The target, a DUF4440 domain-containing protein from Pelagibius, has the sequence: MNAETEIAEVLYTLEARLMDPLVRCSPSVVDGLLSDDFVEFGSSGRVYDKAIMIEALRQDPGFDGPRTIINFKALELSSLVVLVTYRIRETGTIRSSIWRSNGEYWEMVFHQGTRSASG

The starting binder, a nanobody, has the sequence: QVQLVESGGGLVQAGGSLRLSCAASGFTFSNANVAWYRQAPGKEREWVAAIYAEGGSTRYADSVKGRFTISRDNAKNTVYLQMNSLKPEDTAVYYCNVLDIKNKYNPEYYWGQGTQVTVSA

Here is the predicted structure of the unmutated complex.
């Protein structure tokens, strides 16, 4: 398995971790996955920073149904910065994230959810 | 070596009660988020209840609210699921799922082997 495939698998795992309800209701684990300068534009149009996101996930961790990543792609923008794109099967939303390595761990810097075009 | 052992399952008549236990060795539940899941034959696994290390809050699936109570006893390193007013629809294998959050950069998952609950009409 080459280095590009290994990075994609690691980032898939981290994206899936952020979708896990047991992770979402753990501020400390989510804190370790998000950069301090994290920003999200949610599919509803809401804007989150790291603190807002941690509290939102704690209040609504998503135990009500599965979230399945499909069409996952990773594009290395540099050796330390990767753009991932995917879709969530159950909601139909299209997602993008920017992950940045700090030398020891990958942290999500940016996430955007977009509602797919309705027919 | 990490071990999770569920116990307390069995056969009970509708309207009865059971208390499930999930006991851990090899790590401490004080650093763990715990969820109970169940799976009936031919159906997908579904979430039942959760209890969190941080803040100690609990959550329940709508189908069990008011009937089931999840609790934690850190001195015994055990999580409980008290199941009251049981219905035939509650028949399933119940699984304890644990996320150990001691290392926030590498949290660890554990699953128990399951305990059978059978509720007769």
């Amino acid at each position: 398995m080459n280095a590009e495939t290994e990075i994609a698998e690691v980032l898939y795992t981290l994206e899936a971790r952020l979708m896990d309800p047991l992770v979402r209701c753990s501020p400390s684990v989510v804190d370790g996955l998000l950069s301090d300068d994290f920003v999200e534009f949610g599919s509803s149009g809401r804007v989150y920073d790291k603190a807002i996101m941690i509290e939102a996930l704690r209040q609504d961790p998503g135990f009500d149904g599965p979230r399945t990543i499909i069409n996952f792609k990773a594009l290395e923008l540099s050796s330390l910065v990767v753009l991932v794109t995917y879709r969530i099967r159950e909601t139909g939303t299209i997602r993008s994230s920017i992950w940045r390595s700090n030398g020891e761990y990958w942290e999500m810097v940016f996430h955007q959810g977009t509602r797919s075009a309705s027919g | 070596q990490v071990q999770l052992v569920e116990s307390g399952g069995g056969l009970v008549q509708a309207g009865g009660s059971l208390r499930l236990s999930c006991a851990a060795s090899g790590f401490t539940f004080s650093n763990a988020n715990v969820a109970w899941y169940r799976q009936a034959p031919g159906k997908e696994r579904e979430w039942v209840a959760a209890i969190y290390a941080e803040g100690g809050s609990t959550r329940y699936a709508d189908s069990v609210k008011g009937r089931f109570t999840i609790s934690r006893d850190n001195a015994k390193n055990t999580v409980y699921l008290q199941m009251n007013s049981l219905k035939p629809e509650d028949t399933a294998v119940y699984y304890c799922n644990v996320l150990d959050i001691k290392n926030k950069y590498n949290p660890e998952y554990y699953w128990g082997q399951g305990t059978q609950v059978t509720v007769s009409a």

The site is a largely helical stretch of the target from Arg17 to Gly32, together with its Arg58, Gln59, Phe63 and Tyr105. It mixes nonpolar side chains, including Leu22, Val23 and Val29, with charged ones. Both chains are numbered sequentially, without an antibody numbering scheme, and edits always refer to the binder. All structures and changes in binding come from computation, not experiment.

The first design is Ala50Trp/Ile101Leu/Lys104Leu. Ala50 touches target Phe63, Ile101 touches target Ser26 and Val29, and Lys104 lies against target Ser28 and Val29 while forming a salt bridge with Asp31. The variant is predicted to bind far less tightly than the starting nanobody. It cannot be placed reliably on the target; crowding by tryptophan and loss of the salt bridge are both plausible causes.

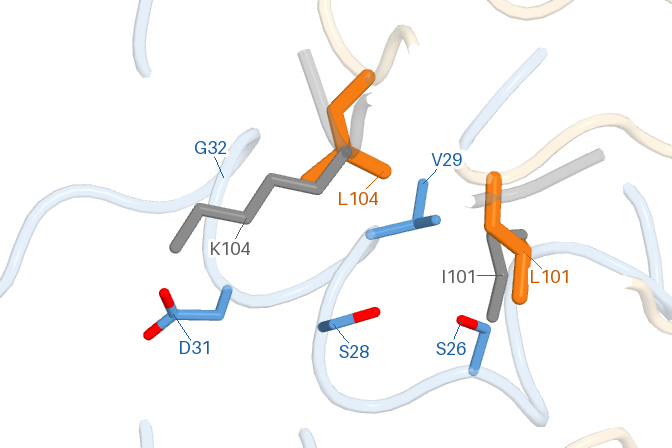
Lys104Leu and Ile101Leu laid onto the earlier pose near target Ser26, Val29 and Asp31, with old side chains gray, new ones orange and target residues blue. The close-ups each come from a single predicted structure, whose polar contacts are dashed; the text counts only contacts that most of the models share.

Asn97Tyr/Leu99Phe alters CDR3, where Asn97 grazes target Leu22 and Leu99 rests against target Leu22 and Val23. The pair is computed to be strongly unfavorable for binding. No dependable pose emerges, perhaps because two aromatic rings need more room than this patch offers.

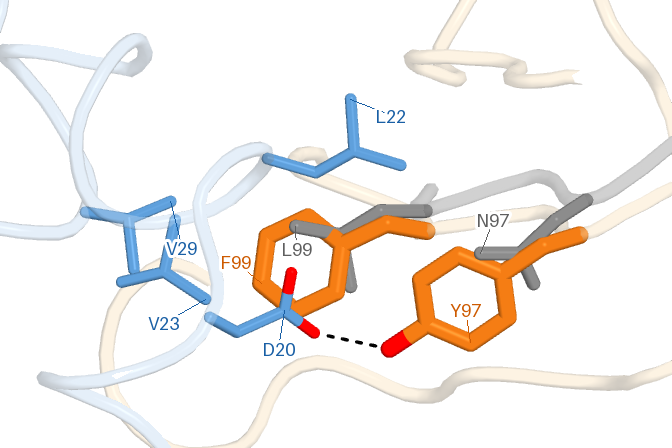
Leu99Phe and Asn97Tyr near target Leu22 and Val23.

In Tyr52Phe/Pro107Val, the original tyrosine contacts target Cys25 and Phe63, and the proline target Arg17 and Val29. The prediction is better binding, and both edits are carried forward. The new residues keep the same partners, while binder Glu54 loses a hydrogen bond to target Ser28. Dropping a hydroxyl may suit the nonpolar neighbors, or valine may relax CDR3, but the contacts do not explain the gain.

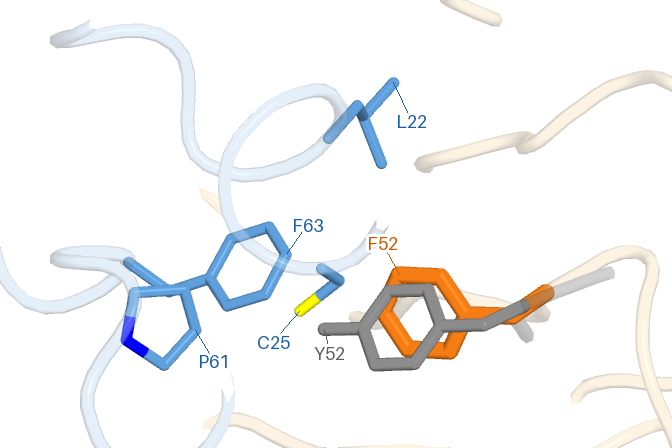
Tyr52Phe beside target Cys25 and Phe63.

Gly56Asp/Ser57Pro/Tyr109Phe replaces two CDR2 residues with no steady target contact and a tyrosine that hydrogen-bonds to target Asp20. The variant is expected to gain affinity and becomes the best design so far. Asp56 forms a salt bridge with target Arg58, Pro57 stays out of contact, and Phe109 gives up the hydrogen bond but touches target Arg17, Asp20 and Val23. Either the charge pair or the broader packing could be responsible.

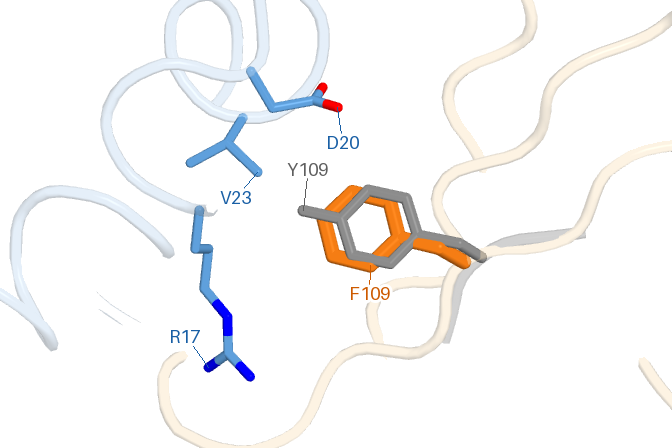
Tyr109Phe with target Arg17, Asp20 and Val23.

Glu54Ala/Lys104Tyr removes a glutamate that now only brushes target Pro27 and Ser28, and the lysine that meets target Ser28, Gly32 and Asp31. In the model, this makes the binder far inferior to the best design so far. Ala54 has no lasting contact and Tyr104 retains only Gly32. The missing salt bridge to Asp31 is a likely contributor.

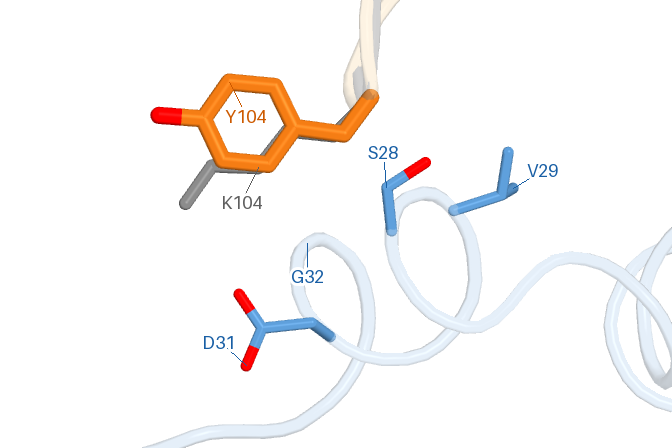
Lys104Tyr near target Ser28, Asp31 and Gly32.

Leu99Gln/Ile101Thr puts polar groups where leucine covers target Leu22 and Val23 and isoleucine covers target Val29. This design is predicted to bind much less tightly. Thr101 still reaches Val29, but Gln99 keeps only Leu22, and binder Ala50 and Phe52 lose target Phe63. Polar side chains probably make poor partners for this hydrocarbon surface.

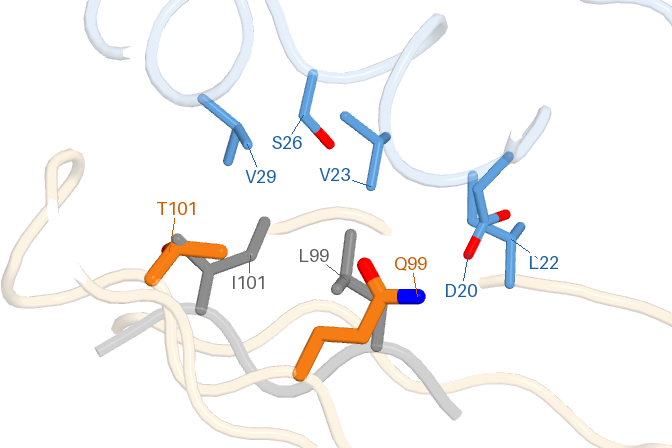
Leu99Gln and Ile101Thr facing target Leu22, Val23 and Val29.

Val34Tyr/Ala50Thr enlarges a valine in marginal contact with target Leu22 and the alanine beside target Phe63. The edits are computed to be unfavorable. Tyr34 makes no steady contact, although Thr50 reaches both Leu22 and Phe63. Position 34 usually points into a nanobody's core, so tyrosine may disturb the fold enough to outweigh the added contact.

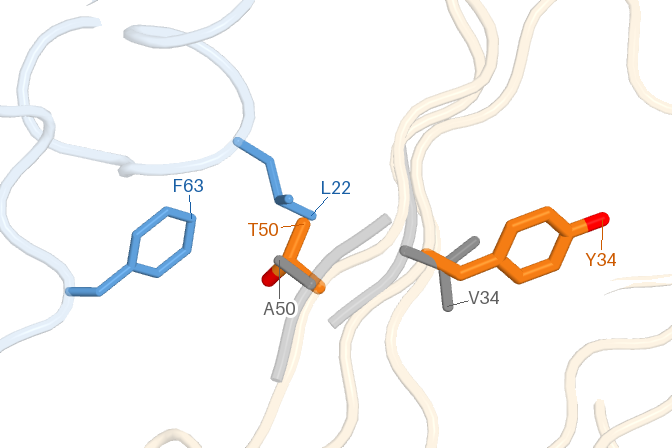
Ala50Thr and Val34Tyr near target Leu22 and Phe63.

Ala35Leu/Leu99Phe/Tyr105Gly changes two residues that touch target Leu22, along with the binder tyrosine that lies against target Gly32 and the target's own Tyr105. The forecast is much worse binding. The model finds no trustworthy arrangement for the complex. Added bulk may crowd Leu22, while glycine removes an aromatic contact altogether.

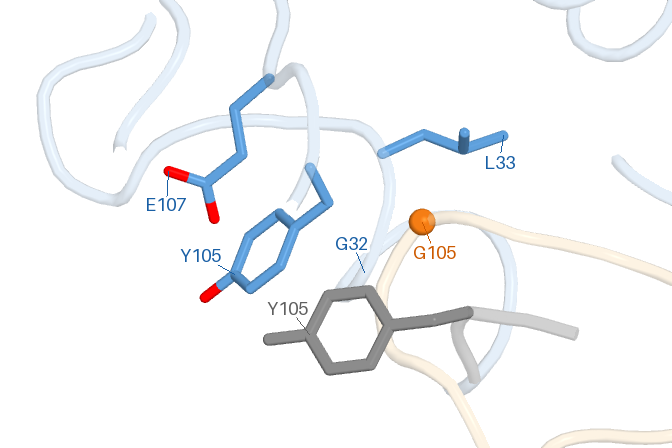
Tyr105Gly near target Gly32 and Tyr105.

Val34Met/Val107Pro lengthens the residue skimming target Leu22 and restores proline where valine touches target Arg17 and Val29. The variant is expected to lose a great deal of affinity. Both new residues keep their predecessors' contacts, so these offer no explanation. The result is consistent with a preference for valine at 107, but methionine could equally be at fault.

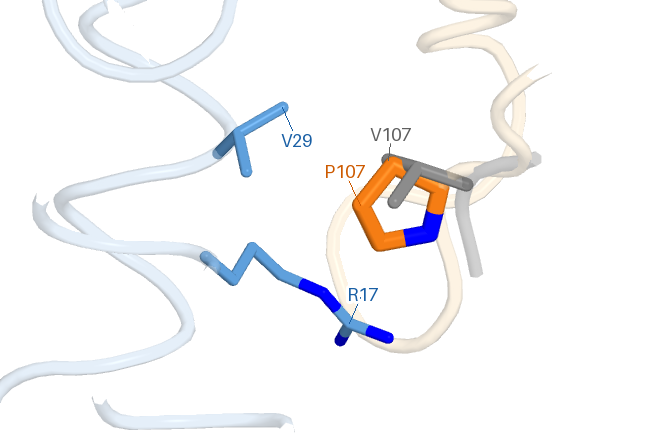
Val107Pro beside target Arg17 and Val29.

Val34Ile/Phe52Arg/Tyr105Lys again changes the valine near target Leu22, and puts positive charges in place of the rings contacting target Cys25 and Phe63, and target Gly32 and Tyr105. The modelled binder is far inferior to the best design so far. Its position on the target is uncertain. Arginine plausibly fits badly among nonpolar neighbors and may be repelled by target Arg58.

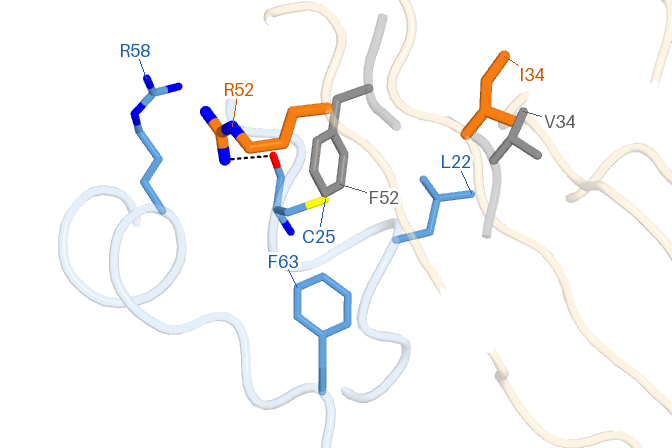
Phe52Arg and Val34Ile near target Leu22, Cys25, Arg58 and Phe63.

Val34Phe/Lys104Leu/Tyr105Thr edits that same valine, the lysine paired with target Asp31, and the tyrosine against target Gly32 and Tyr105. Binding is predicted to be far weaker. Phe34 remains peripheral, Leu104 touches target Val29 and makes a backbone hydrogen bond to target Arg17, and Thr105 only grazes Arg17. CDR3 appears to settle differently, and its new contacts presumably fail to replace the salt bridge and ring.

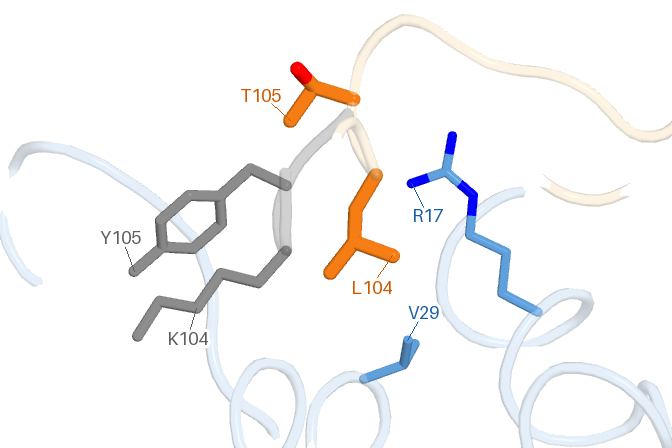
Lys104Leu and Tyr105Thr near target Arg17 and Val29, with the old binder laid onto the new pose.

In Asn33Ser/Asp100Tyr, the asparagine touches target Leu22 and hydrogen-bonds to its backbone and to target Ser26, whereas the aspartate has no steady contact. The pair is computed to favor binding and is carried forward. Ser33 still touches Leu22 but loses both hydrogen bonds, and Tyr100 makes no steady contact. Binder Phe52 now reaches Leu22, and Glu54 gains target Pro27 and a hydrogen bond to the backbone of target Ser28. The smaller serine may let CDR2 sit closer, though an indirect effect of Tyr100 is also possible.

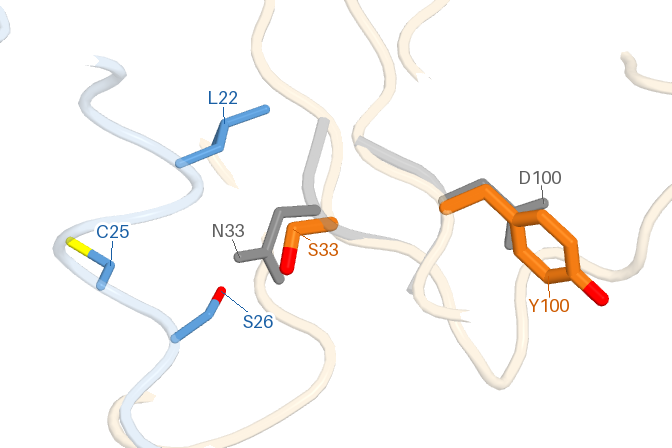
Asn33Ser and Asp100Tyr near target Leu22, Cys25 and Ser26.

Val34Met/Val107Glu combines methionine at the edge of target Leu22 with an acid in place of the valine touching target Arg17 and Val29. The likely result is much worse binding. Glu107 forms a salt bridge with Arg17, but the pose shifts: the Val29 contact disappears, binder Ser33 and Phe52 leave Leu22, and Phe52 also leaves target Phe63. One charge pair seemingly cannot repay that packing, although Met34, now out of contact, again confounds the comparison.

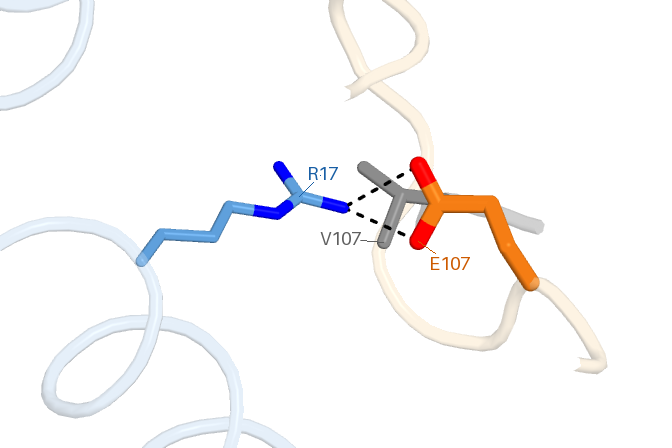
Val107Glu and target Arg17, with the old binder laid onto the new pose.

Ala50Leu/Arg59Pro/Tyr105Phe alters the alanine at target Phe63, an arginine that hydrogen-bonds to the backbone of target Arg58 despite their like charges, and the tyrosine at target Gly32 and Tyr105. The variant is expected to lose affinity sharply. Leu50 and Phe105 keep those contacts, but Pro59 has none, and binder Ser33 and Phe52 lose target Leu22, with Phe52 also losing Phe63. Leucine may wedge the surfaces apart, or proline may distort its strand.

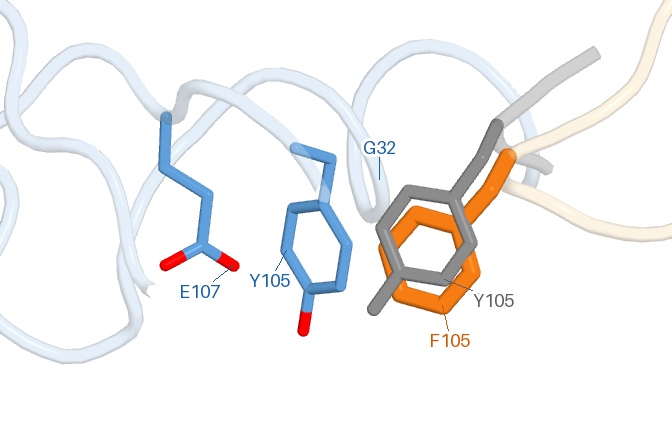
Tyr105Phe near target Gly32 and Tyr105.

Ala50Gly/Leu99Lys removes the methyl group touching target Phe63 and puts a charge where leucine meets target Leu22 and Val23. The predictions make this binder far inferior to the best design so far. It has no well-defined binding position. Burying lysine against nonpolar residues is probably costly, even with target Asp20 nearby, and glycine may leave a gap.

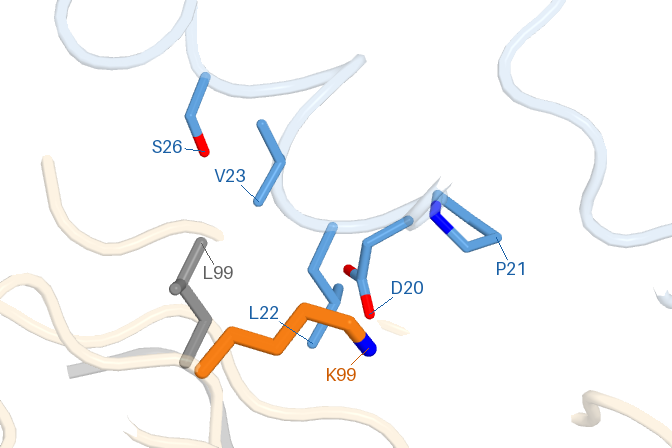
Leu99Lys laid onto the earlier pose near target Asp20, Leu22 and Val23.

Phe52Tyr/Phe109Lys replaces one ring that contacts target Leu22, Cys25 and Phe63 and another that contacts target Asp20 and Val23. This design is predicted to bind less tightly. Tyr52 keeps all its partners, while Lys109 forms a salt bridge with Asp20 but loses Val23. Nonpolar coverage may be worth more here than the charge pair, or the restored hydroxyl may carry a cost.

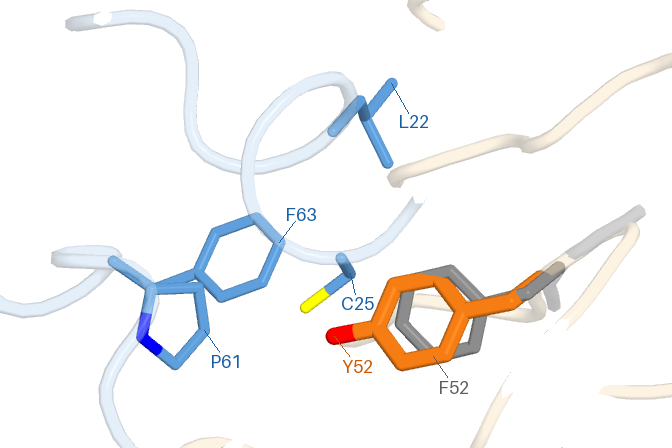
Phe52Tyr among target Leu22, Cys25 and Phe63.

Ser33Asn/Asp56Asn changes the serine at target Leu22 and the aspartate paired with target Arg58. The edits are computed to be unfavorable. Asn33 regains its hydrogen bonds, and Asn56 trades the salt bridge for hydrogen bonds to Arg58 and the backbone of target Cys25. However, the contacts that binder Phe52 and Glu54 gained with Asn33Ser/Asp100Tyr disappear. This supports the idea that serine lets CDR2 approach, though the lost charge may also matter.

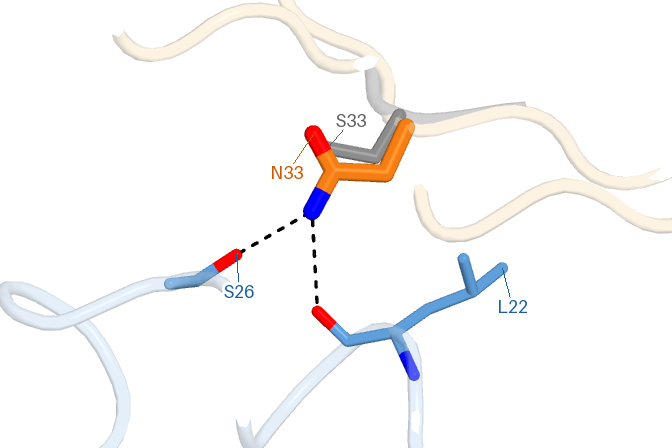
Ser33Asn beside target Leu22 and Ser26.

The best design overall carries Asn33Ser/Tyr52Phe/Gly56Asp/Ser57Pro/Asp100Tyr/Pro107Val/Tyr109Phe. It is predicted to bind far better than the starting nanobody, with a confidently modelled interface.

Its sequence is: QVQLVESGGGLVQAGGSLRLSCAASGFTFSNASVAWYRQAPGKEREWVAAIFAEGDPTRYADSVKGRFTISRDNAKNTVYLQMNSLKPEDTAVYYCNVLYIKNKYNVEFYWGQGTQVTVSA

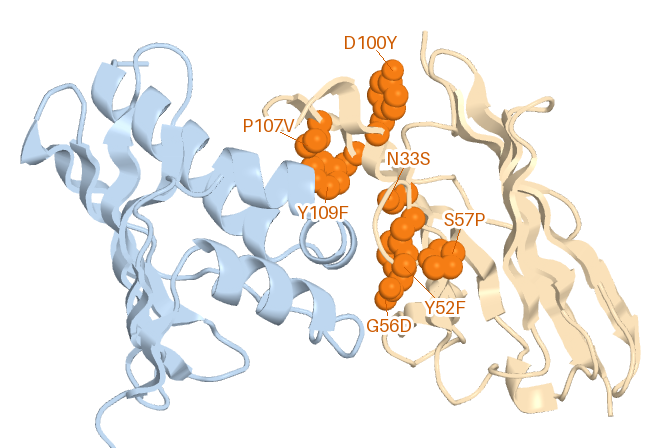
The final complex, with the target pale blue, the binder pale orange and side chains that differ from the start as orange spheres.

Because every design changes several residues, the preferences at single positions remain inferences. The predictions favor close, mostly nonpolar coverage of target Leu22, Val23, Val29 and Phe63. On the binder, that means small residues at 33, 35 and 50, Trp47 beside target Phe63, phenylalanine at 52 and 109, and aliphatic Leu99, Ile101 and Val107. Around this center, they favor Asp56 opposite target Arg58, Lys104 opposite target Asp31, hydrogen bonds from Glu54 and Arg59, and the binder's Tyr105 against the target's.

The predictions disfavor added bulk at 35, 50 and 99, polar or charged replacements on the nonpolar patch, and removal of Lys104. Every design that replaces Val34 also fares worse, although that residue hardly meets the target. Extra hydrogen bonds or salt bridges are not expected to help when they come at the cost of nonpolar packing.